# A nanobody against an RskA domain-containing protein

A valine sits where a proline-rich loop meets a strand on our target, the anti-sigma K factor RskA C-terminal domain-containing protein from Sphingomonas sp. All structures and binding outcomes here come from computational prediction, not measurement.

Target sequence: MLVAALGTEKPVPAVFEPATGRLRLAGSPAVAAGRVAQLWVIGGDATPHALGLLGDGDNALVLTGVDAARLVAGATLAVSDEPPGGSPQSTPTGPVVATGALRAV

Starting nanobody: QVQLQESGGGLVQSGGSLRLSCAASRNISDFNTIGWYRQAPGNQRELVASIIGGILDAYVDSVKGRFTISRDIAENTVYLQMNSLNPEDTAVYYCKGKRYGEDSPEEYWGKGTQVTVSS

Modelled complex:
């Protein structure tokens, strides 16, 4: 079980179950009207890798393969504010609005 | 049009510290990503550290805990504080900025600053 708190003022809790690949967020960091929140993981290559788009309220994603393998203790989860449909690039194109480091519990 | 100018390189003994600076000719907040790459002789240029989306500081594992990236928006400058240097950190260090324009990404590179770590 890995956990992170995304952001500081009103942190969004995230929980990842390695055995199932399930990543759950209790909420979503706020983004500007007409924009979408996109979730990323950053590990030892210092490169953000997209995990999916977040909706309003609670979020659940099922990660597999390489995406699931990137979620280890010490990796950082980040959320960026992106155009509808998410970043048109392989990296964030809008501001990062929340970050949190994964840790084992 | 956009200029990035590195400074602060030099010769330092193993275990020493250096602080690199990258002065930008435009508002540093205009970059979606800004950071540092390095290139040792005979190697490809590799990412060291970057600031992504304004607040996300990212580091490759080989420098995590030893290097710190930061920025001063008022001075339009990005810094790389390098502590606990070892000879394997010897390289030319380049500042790189990337912004997304209307049509395509724009990338800007500095000319580089030499860092040499003696044993």
């Amino acid at each position: 079980m890995l956990v992170a708190a995304l952001g500081t003022e009103k942190p969004v809790p995230a929980v990842f179950e390695p055995a199932t690949g399930r990543l759950r967020l209790a909420g979503s960091p706020a983004v500007a009207a007409g924009r979408v929140a996109q979730l990323w993981v950053i590990g030892g290559d210092a490169t953000p890798h997209a995990l999916g788009l977040l909706g309003d309220g609670d979020n659940a994603l099922v990660l597999t393969g390489v995406d699931a393998a990137r979620l280890v203790a010490g990796a950082t989860l980040a959320v960026s504010d992106e155009p509808p449909g998410g970043s048109p690039q392989s990296t964030p194109t809008g501001p990062v609005v929340a970050t949190g480091a994964l840790r084992a519990v | 049009q956009v200029q990035l100018q590195e400074s602060g390189g030099g010769l330092v003994q193993s275990g020493g510290s250096l602080r690199l600076s990258c002065a930008a000719s435009r508002n540093i907040s205009d970059f979606n990503t800004i950071g540092w790459y390095r290139q040792a002789p005979g190697n490809q240029r590799e990412l060291v550290a970057s600031i992504i989306g304004g607040i996300l500081d990212a580091y490759v594992d080989s420098v995590k805990g030893r290097f710190t990236i930061s920025r001063d928006i008022a001075e339009n400058t990005v810094y790389l504080q390098m502590n606990s240097l070892n000879p394997e950190d010897t390289a030319v260090y380049y500042c790189k900025g990337k912004r997304y324009g209307e049509d395509s990404p724009e990338e800007y590179w500095g000319k580089g600053t030499q860092v040499t770590v003696s044993s």

Numbering is sequential along each chain, not by an antibody scheme. Each design makes replacements in the best design so far and is compared with it. Residues belong to the binder unless called the target's.

## I to M at position 52, I to F at position 55

Problem: How do these two CDR2 replacements fare?

Solution: The design is expected to be a much weaker binder. I52 rests against the target's P48 and P92, and I55 against its V96, but the variant has no reliable pose. Longer or bulkier side chains may fit poorly, though neither is tested alone.

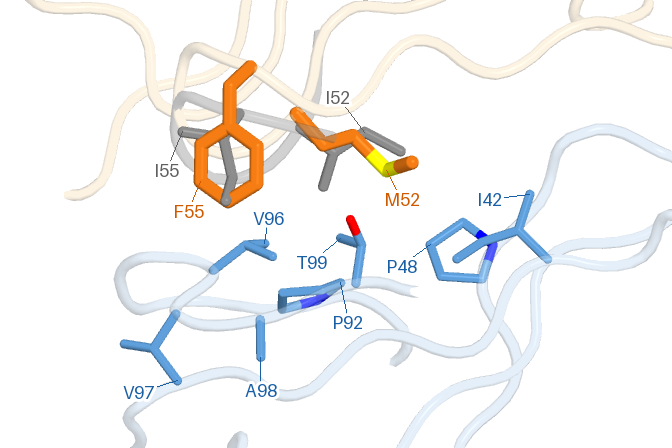
I to M at position 52 and I to F at position 55 near target P48, P92 and V96, with old side chains gray, new ones orange and target residues blue. These views use one predicted model apiece and draw its polar contacts as dashes; the text follows the consensus of the predictions, so the two can differ.

## A to Y at position 58, Y to N at position 100

Problem: What if CDR2 gains a tyrosine and CDR3 loses one?

Solution: This is predicted to be very harmful. A58 touches the target's A46, while Y100 lies against its Q89 and T93 and hydrogen-bonds to its T91. The pose becomes uncertain, perhaps through crowding at 58, lost ring contact at 100, or both.

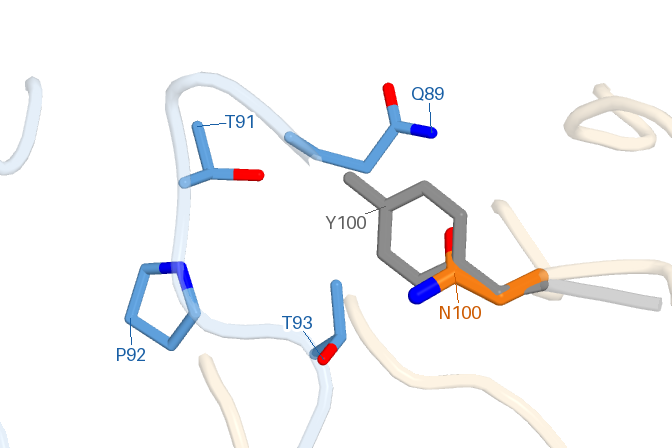
Y to N at position 100, overlaid on the earlier pose, near target Q89, T91 and T93.

## A to D at position 58

Problem: What does an acid do here?

Solution: It is expected to hurt badly. Alanine's methyl group meets the target's A46, whereas aspartate yields no dependable pose. Placing a charge in this nonpolar contact, near the target's D45, is probably costly.

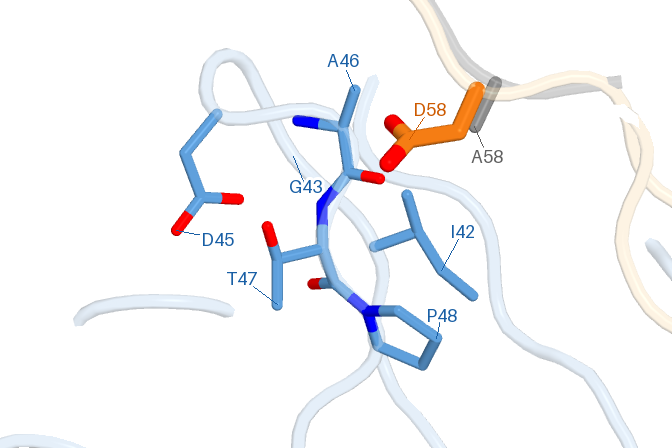
A to D at position 58, overlaid on the earlier pose, near target D45 and A46.

## P to L at position 105

Problem: How does leucine compare with this CDR3 proline?

Solution: A weaker binder is expected. Both residues only graze the target's Q89, so the contacts leave the loss unexplained.

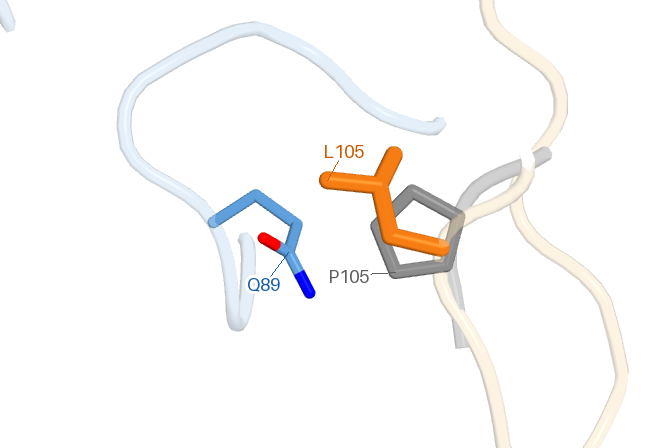
P to L at position 105 beside target Q89.

## Y to L at position 59

Problem: What follows from removing this CDR2 ring?

Solution: The replacement is predicted to be very harmful. Y59 merely brushes the target's G43, G44 and A46, yet leucine leaves the pose uncertain. The ring may support the binder's own shape.

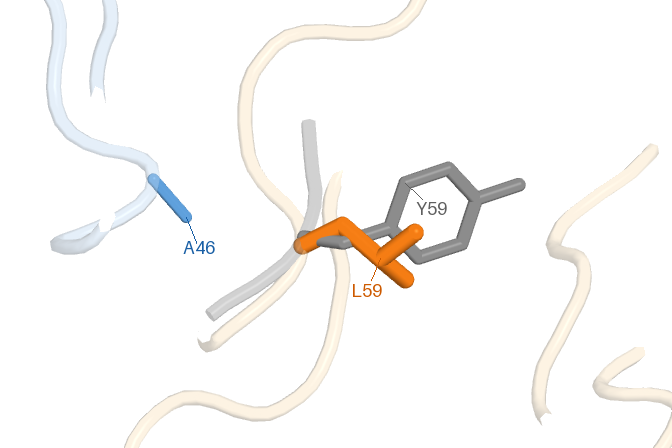
Y to L at position 59, overlaid on the earlier pose, near target A46.

## N to D at position 32, L to E at position 56

Problem: How do new acids in CDR1 and CDR2 fare?

Solution: They are expected to hurt greatly. N32 hydrogen-bonds to the backbone of the target's T93, and L56 nestles among its I42, A78, V96 and T99. No reliable pose remains. Aspartate lacks asparagine's hydrogen-bond donor and glutamate suits a greasy patch poorly, so either could be responsible.

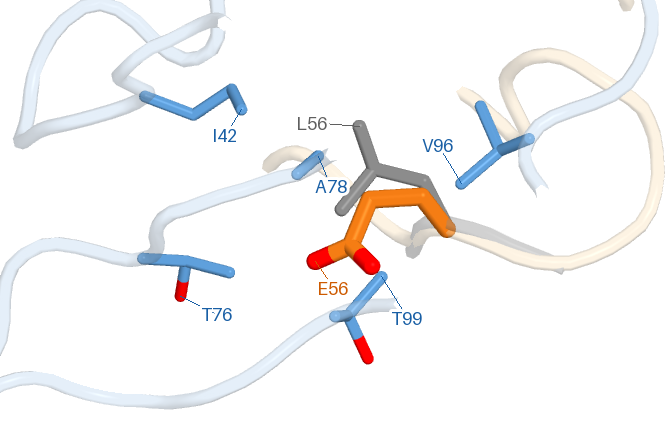
L to E at position 56, overlaid on the earlier pose, near target I42, A78, V96 and T99.

## D to E at position 57

Problem: What does lengthening this CDR2 acid do?

Solution: It is expected to help, and E57 is carried forward. Neither residue keeps steady contact with the target, so contacts do not explain the gain.

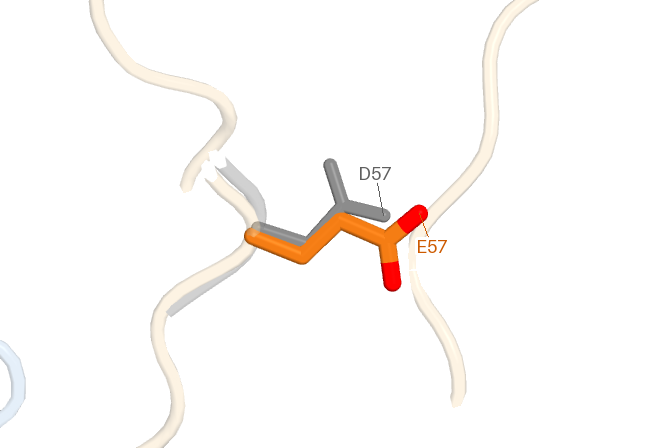
D to E at position 57, with no target residue close enough to draw.

## Y to G at position 59, P to L at position 105

Problem: What happens when CDR2 and CDR3 each lose a ring?

Solution: The design is expected to be a far weaker binder. Light contacts with the target's G43, G44, A46 and Q89 give way to an uncertain pose. L105 is already unfavorable alone, and glycine may loosen CDR2.

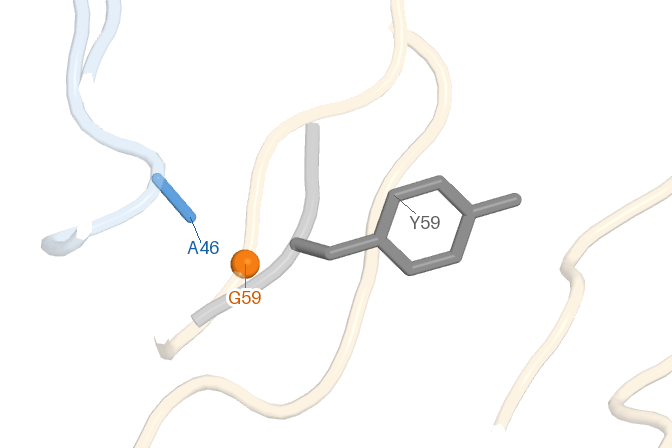
Y to G at position 59, overlaid on the earlier pose, near target A46.

## I to V at position 55

Problem: What does trimming one carbon from CDR2 do?

Solution: It is predicted to be harmful. Valine still meets the target's V96, but neighboring L56 loses the target's T99. Isoleucine may help seat the whole loop.

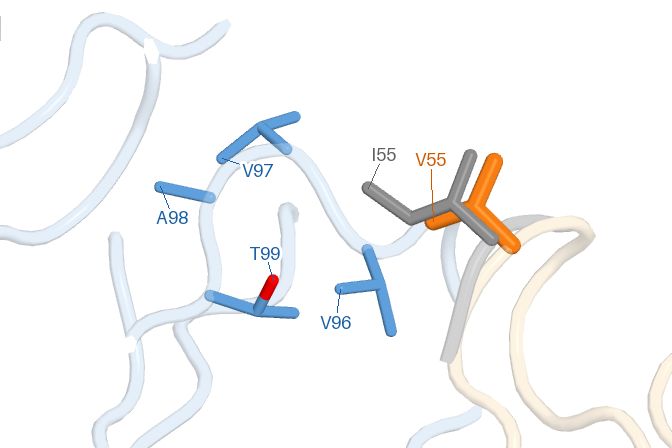
I to V at position 55 near target V96 and T99.

## G to W at position 53, Y to S at position 59

Problem: How does this exchange of bulk within CDR2 fare?

Solution: It is expected to hurt severely. G53 makes a backbone-to-backbone hydrogen bond with the target's V96, and Y59 skims the loop around its G44. The variant cannot be placed reliably. Tryptophan may block the close approach, but losing Y59 could also be responsible.

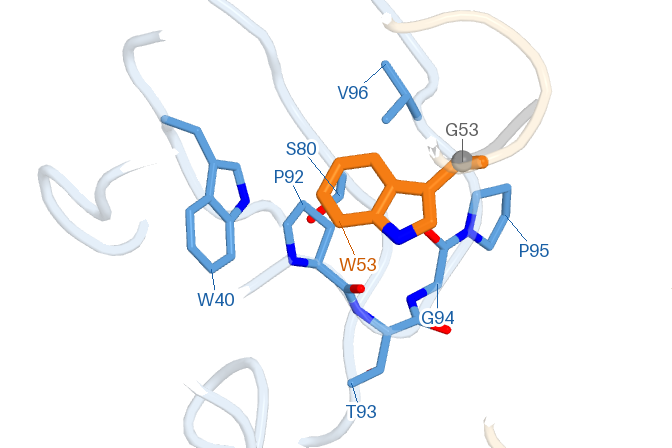
G to W at position 53, overlaid on the earlier pose, near target P92, G94 and V96.

## S to K at position 104

Problem: What does a positive charge do here in CDR3?

Solution: It is predicted to be harmless, without a gain, and is not kept. Neither serine nor lysine steadily touches the target.

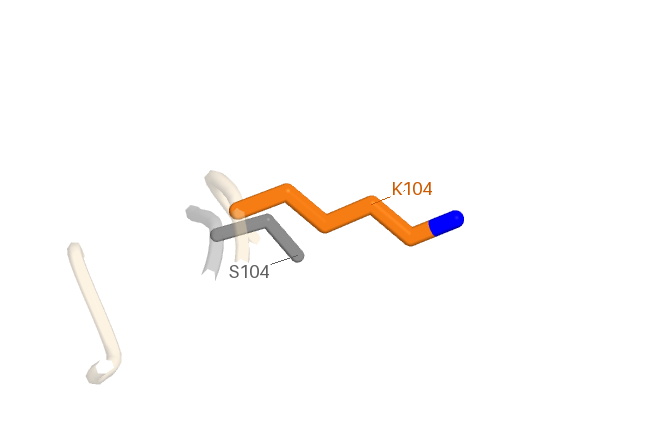
S to K at position 104, with no target residue close enough to draw.

## N to S at position 32, E to D at position 57

Problem: What if both side chains are shortened?

Solution: A much weaker binder is expected. Serine loses the bond to the target's T93 backbone and only grazes its P92. Y100 shifts from the target's Q89 and T91 toward its G94, while K98 bonds to that Q89. Position 57 stays out of contact, but undoing its earlier gain probably contributes.

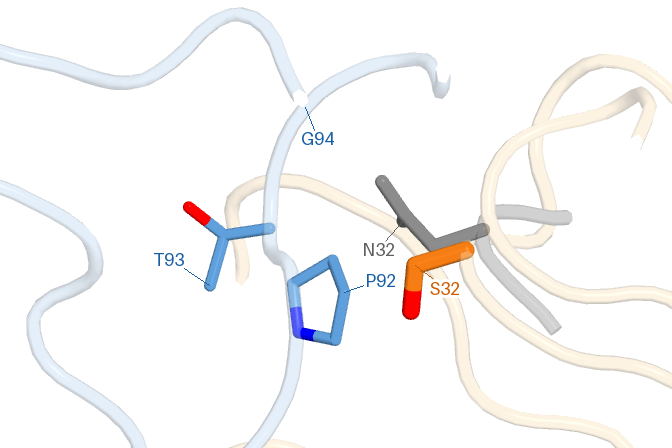
N to S at position 32 near target P92, T93 and G94.

## E to D at position 102, P to D at position 105

Problem: How do two aspartates in CDR3 fare?

Solution: The pair is predicted to be harmless, but no better, and is dropped. Position 102 still lacks steady contact, and D105 brushes the target's Q89 as proline does.

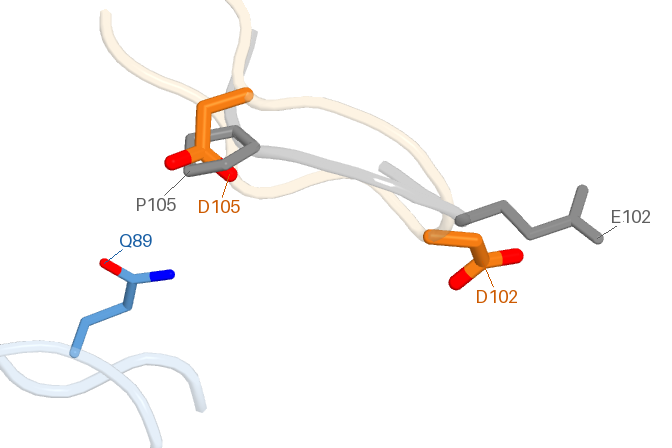
E to D at position 102 and P to D at position 105, with target Q89.

## S to K at position 104, P to F at position 105

Problem: What happens with lysine and phenylalanine side by side?

Solution: The design is expected to be a stronger binder, and both are kept. F105 lies against the target's Q89, which proline only grazes. K104 now brushes that glutamine and D103 makes a backbone hydrogen bond to it, although Y100 loses its bond to the target's T91. Since K104 alone is neutral, the flat ring probably drives the gain, perhaps with lysine's help.

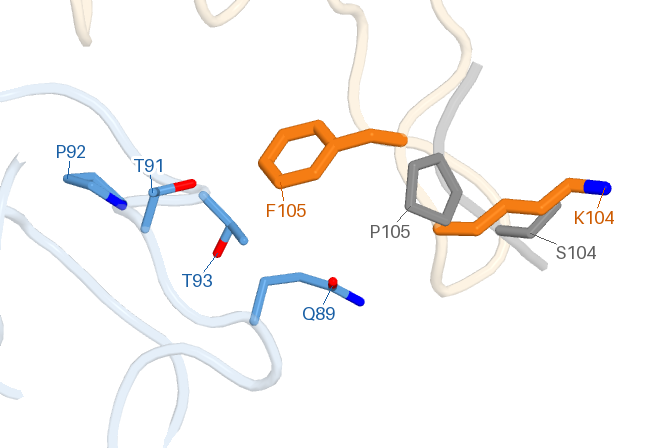
S to K at position 104 and P to F at position 105 near target Q89 and T91.

## R to T at position 99, E to Y at position 106

Problem: What does removing two CDR3 charges do?

Solution: It is predicted to be helpful, and both replacements are carried forward. Neither position steadily touches the target before or after. However, N32 gains a bond to the backbone of the target's P92, and I55 reaches the target's T99, suggesting an indirect improvement in fit.

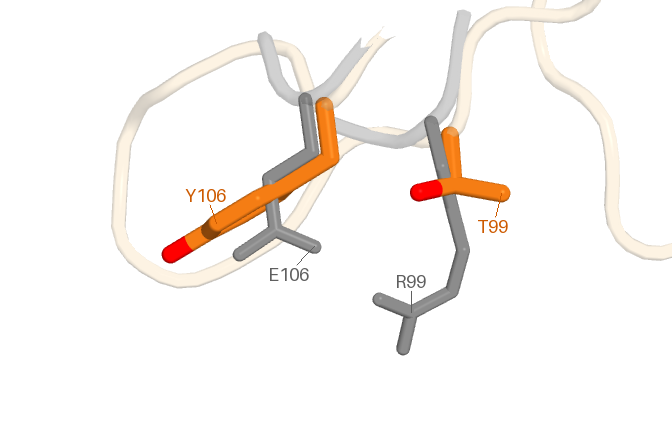
R to T at position 99 and E to Y at position 106, with no target residue close enough to draw.

## Y to I at position 59, F to Q at position 105

Problem: How does the design fare without these aromatic rings?

Solution: Their removal is expected to hurt. I59 still brushes the target's G44 and A46, and Q105 still meets its Q89. N32 and Y100 gain packing on the target's T93 and P88, respectively, but N32 loses its bond to the target's P92, I55 loses the target's T99, and L56 its A78. Either replacement could cause this shift.

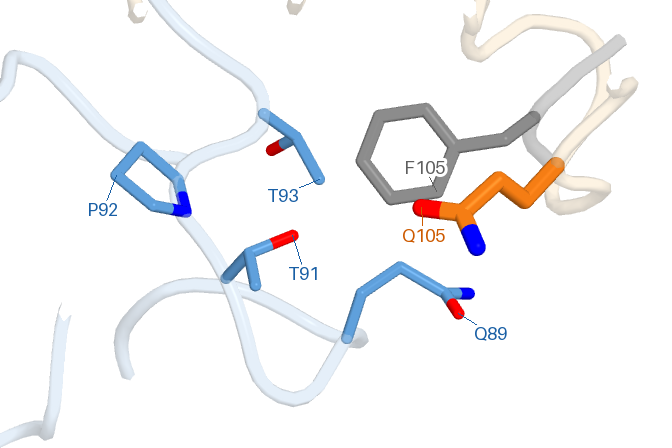
F to Q at position 105 near target Q89.

## N to S at position 32, F to D at position 105

Problem: What do smaller polar residues do in CDR1 and CDR3?

Solution: They are predicted to be very harmful. Serine loses the bonds to the target's P92 and T93 backbone. Position 105, Y100 and D103 all release the target's Q89, and I55 leaves its T99. As in the earlier S32 design, K98 bonds to the target's Q89 and Y100 moves to its G94, suggesting that serine drives this rearrangement.

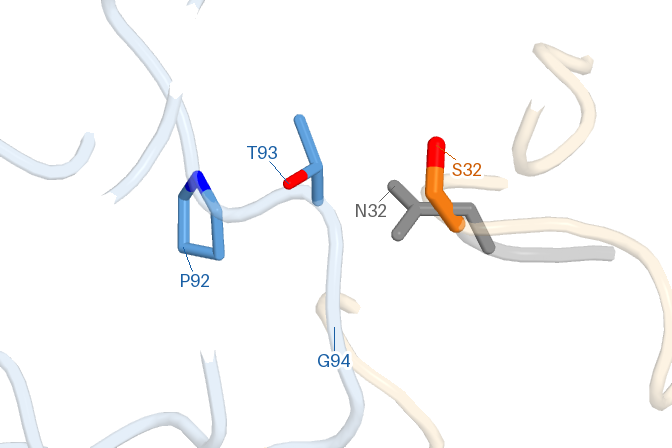
N to S at position 32 near target P92, T93 and G94.

## G to T at position 53, K to T at position 104

Problem: How do threonines in CDR2 and CDR3 fare?

Solution: The design is expected to be a far weaker binder. T53 loses glycine's backbone bond to the target's V96, and T104 leaves its Q89. Y100 regains its bond to the target's T91, but N32 loses the target's T93, and I55 and L56 lose its T99. A side chain at 53 probably pushes CDR2 away, though it is not tested alone.

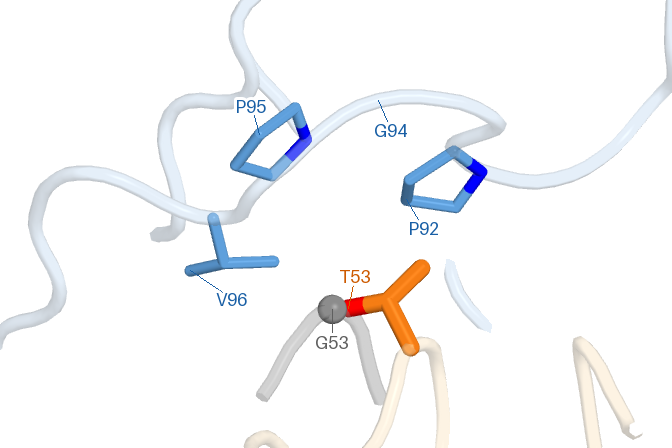
G to T at position 53 near target P92, G94 and V96.

## The best design overall

The best design carries E57, T99, K104, F105 and Y106. It is expected to be a much stronger binder than the start, with a confidently modelled interface.

Final sequence: QVQLQESGGGLVQSGGSLRLSCAASRNISDFNTIGWYRQAPGNQRELVASIIGGILEAYVDSVKGRFTISRDIAENTVYLQMNSLNPEDTAVYYCKGKTYGEDKFYEYWGKGTQVTVSS

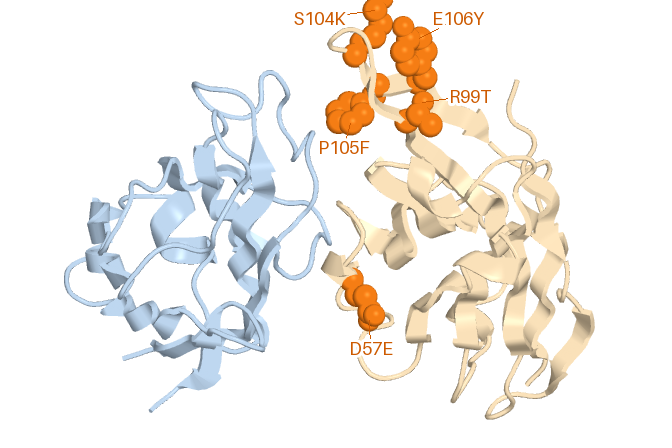
The final complex, with the target pale blue, the binder pale orange and side chains differing from the start as orange spheres.

## What this target wants

The predictions favor a compact, nonpolar CDR2 face: I52 against the target's P48 and P92, I55 and L56 around its V96, and small A58 against its A46. Glycine at 53 allows a backbone bond to the target's V96, while framework L47 and D61 hold the target's A46 and G44.

Along the target's proline-rich loop, they favor N32 for hydrogen bonds to the backbone, and aromatic Y100 and F105 against the target's Q89. E57 and the T99 and Y106 pair appear to help without steady contact.

They argue against charge at 56 or 58, added bulk at 53, and shortening 32 or 55, although several of these lessons rest on paired replacements. Y59 is also worth keeping despite its light contact, since every design replacing it is predicted to bind more weakly.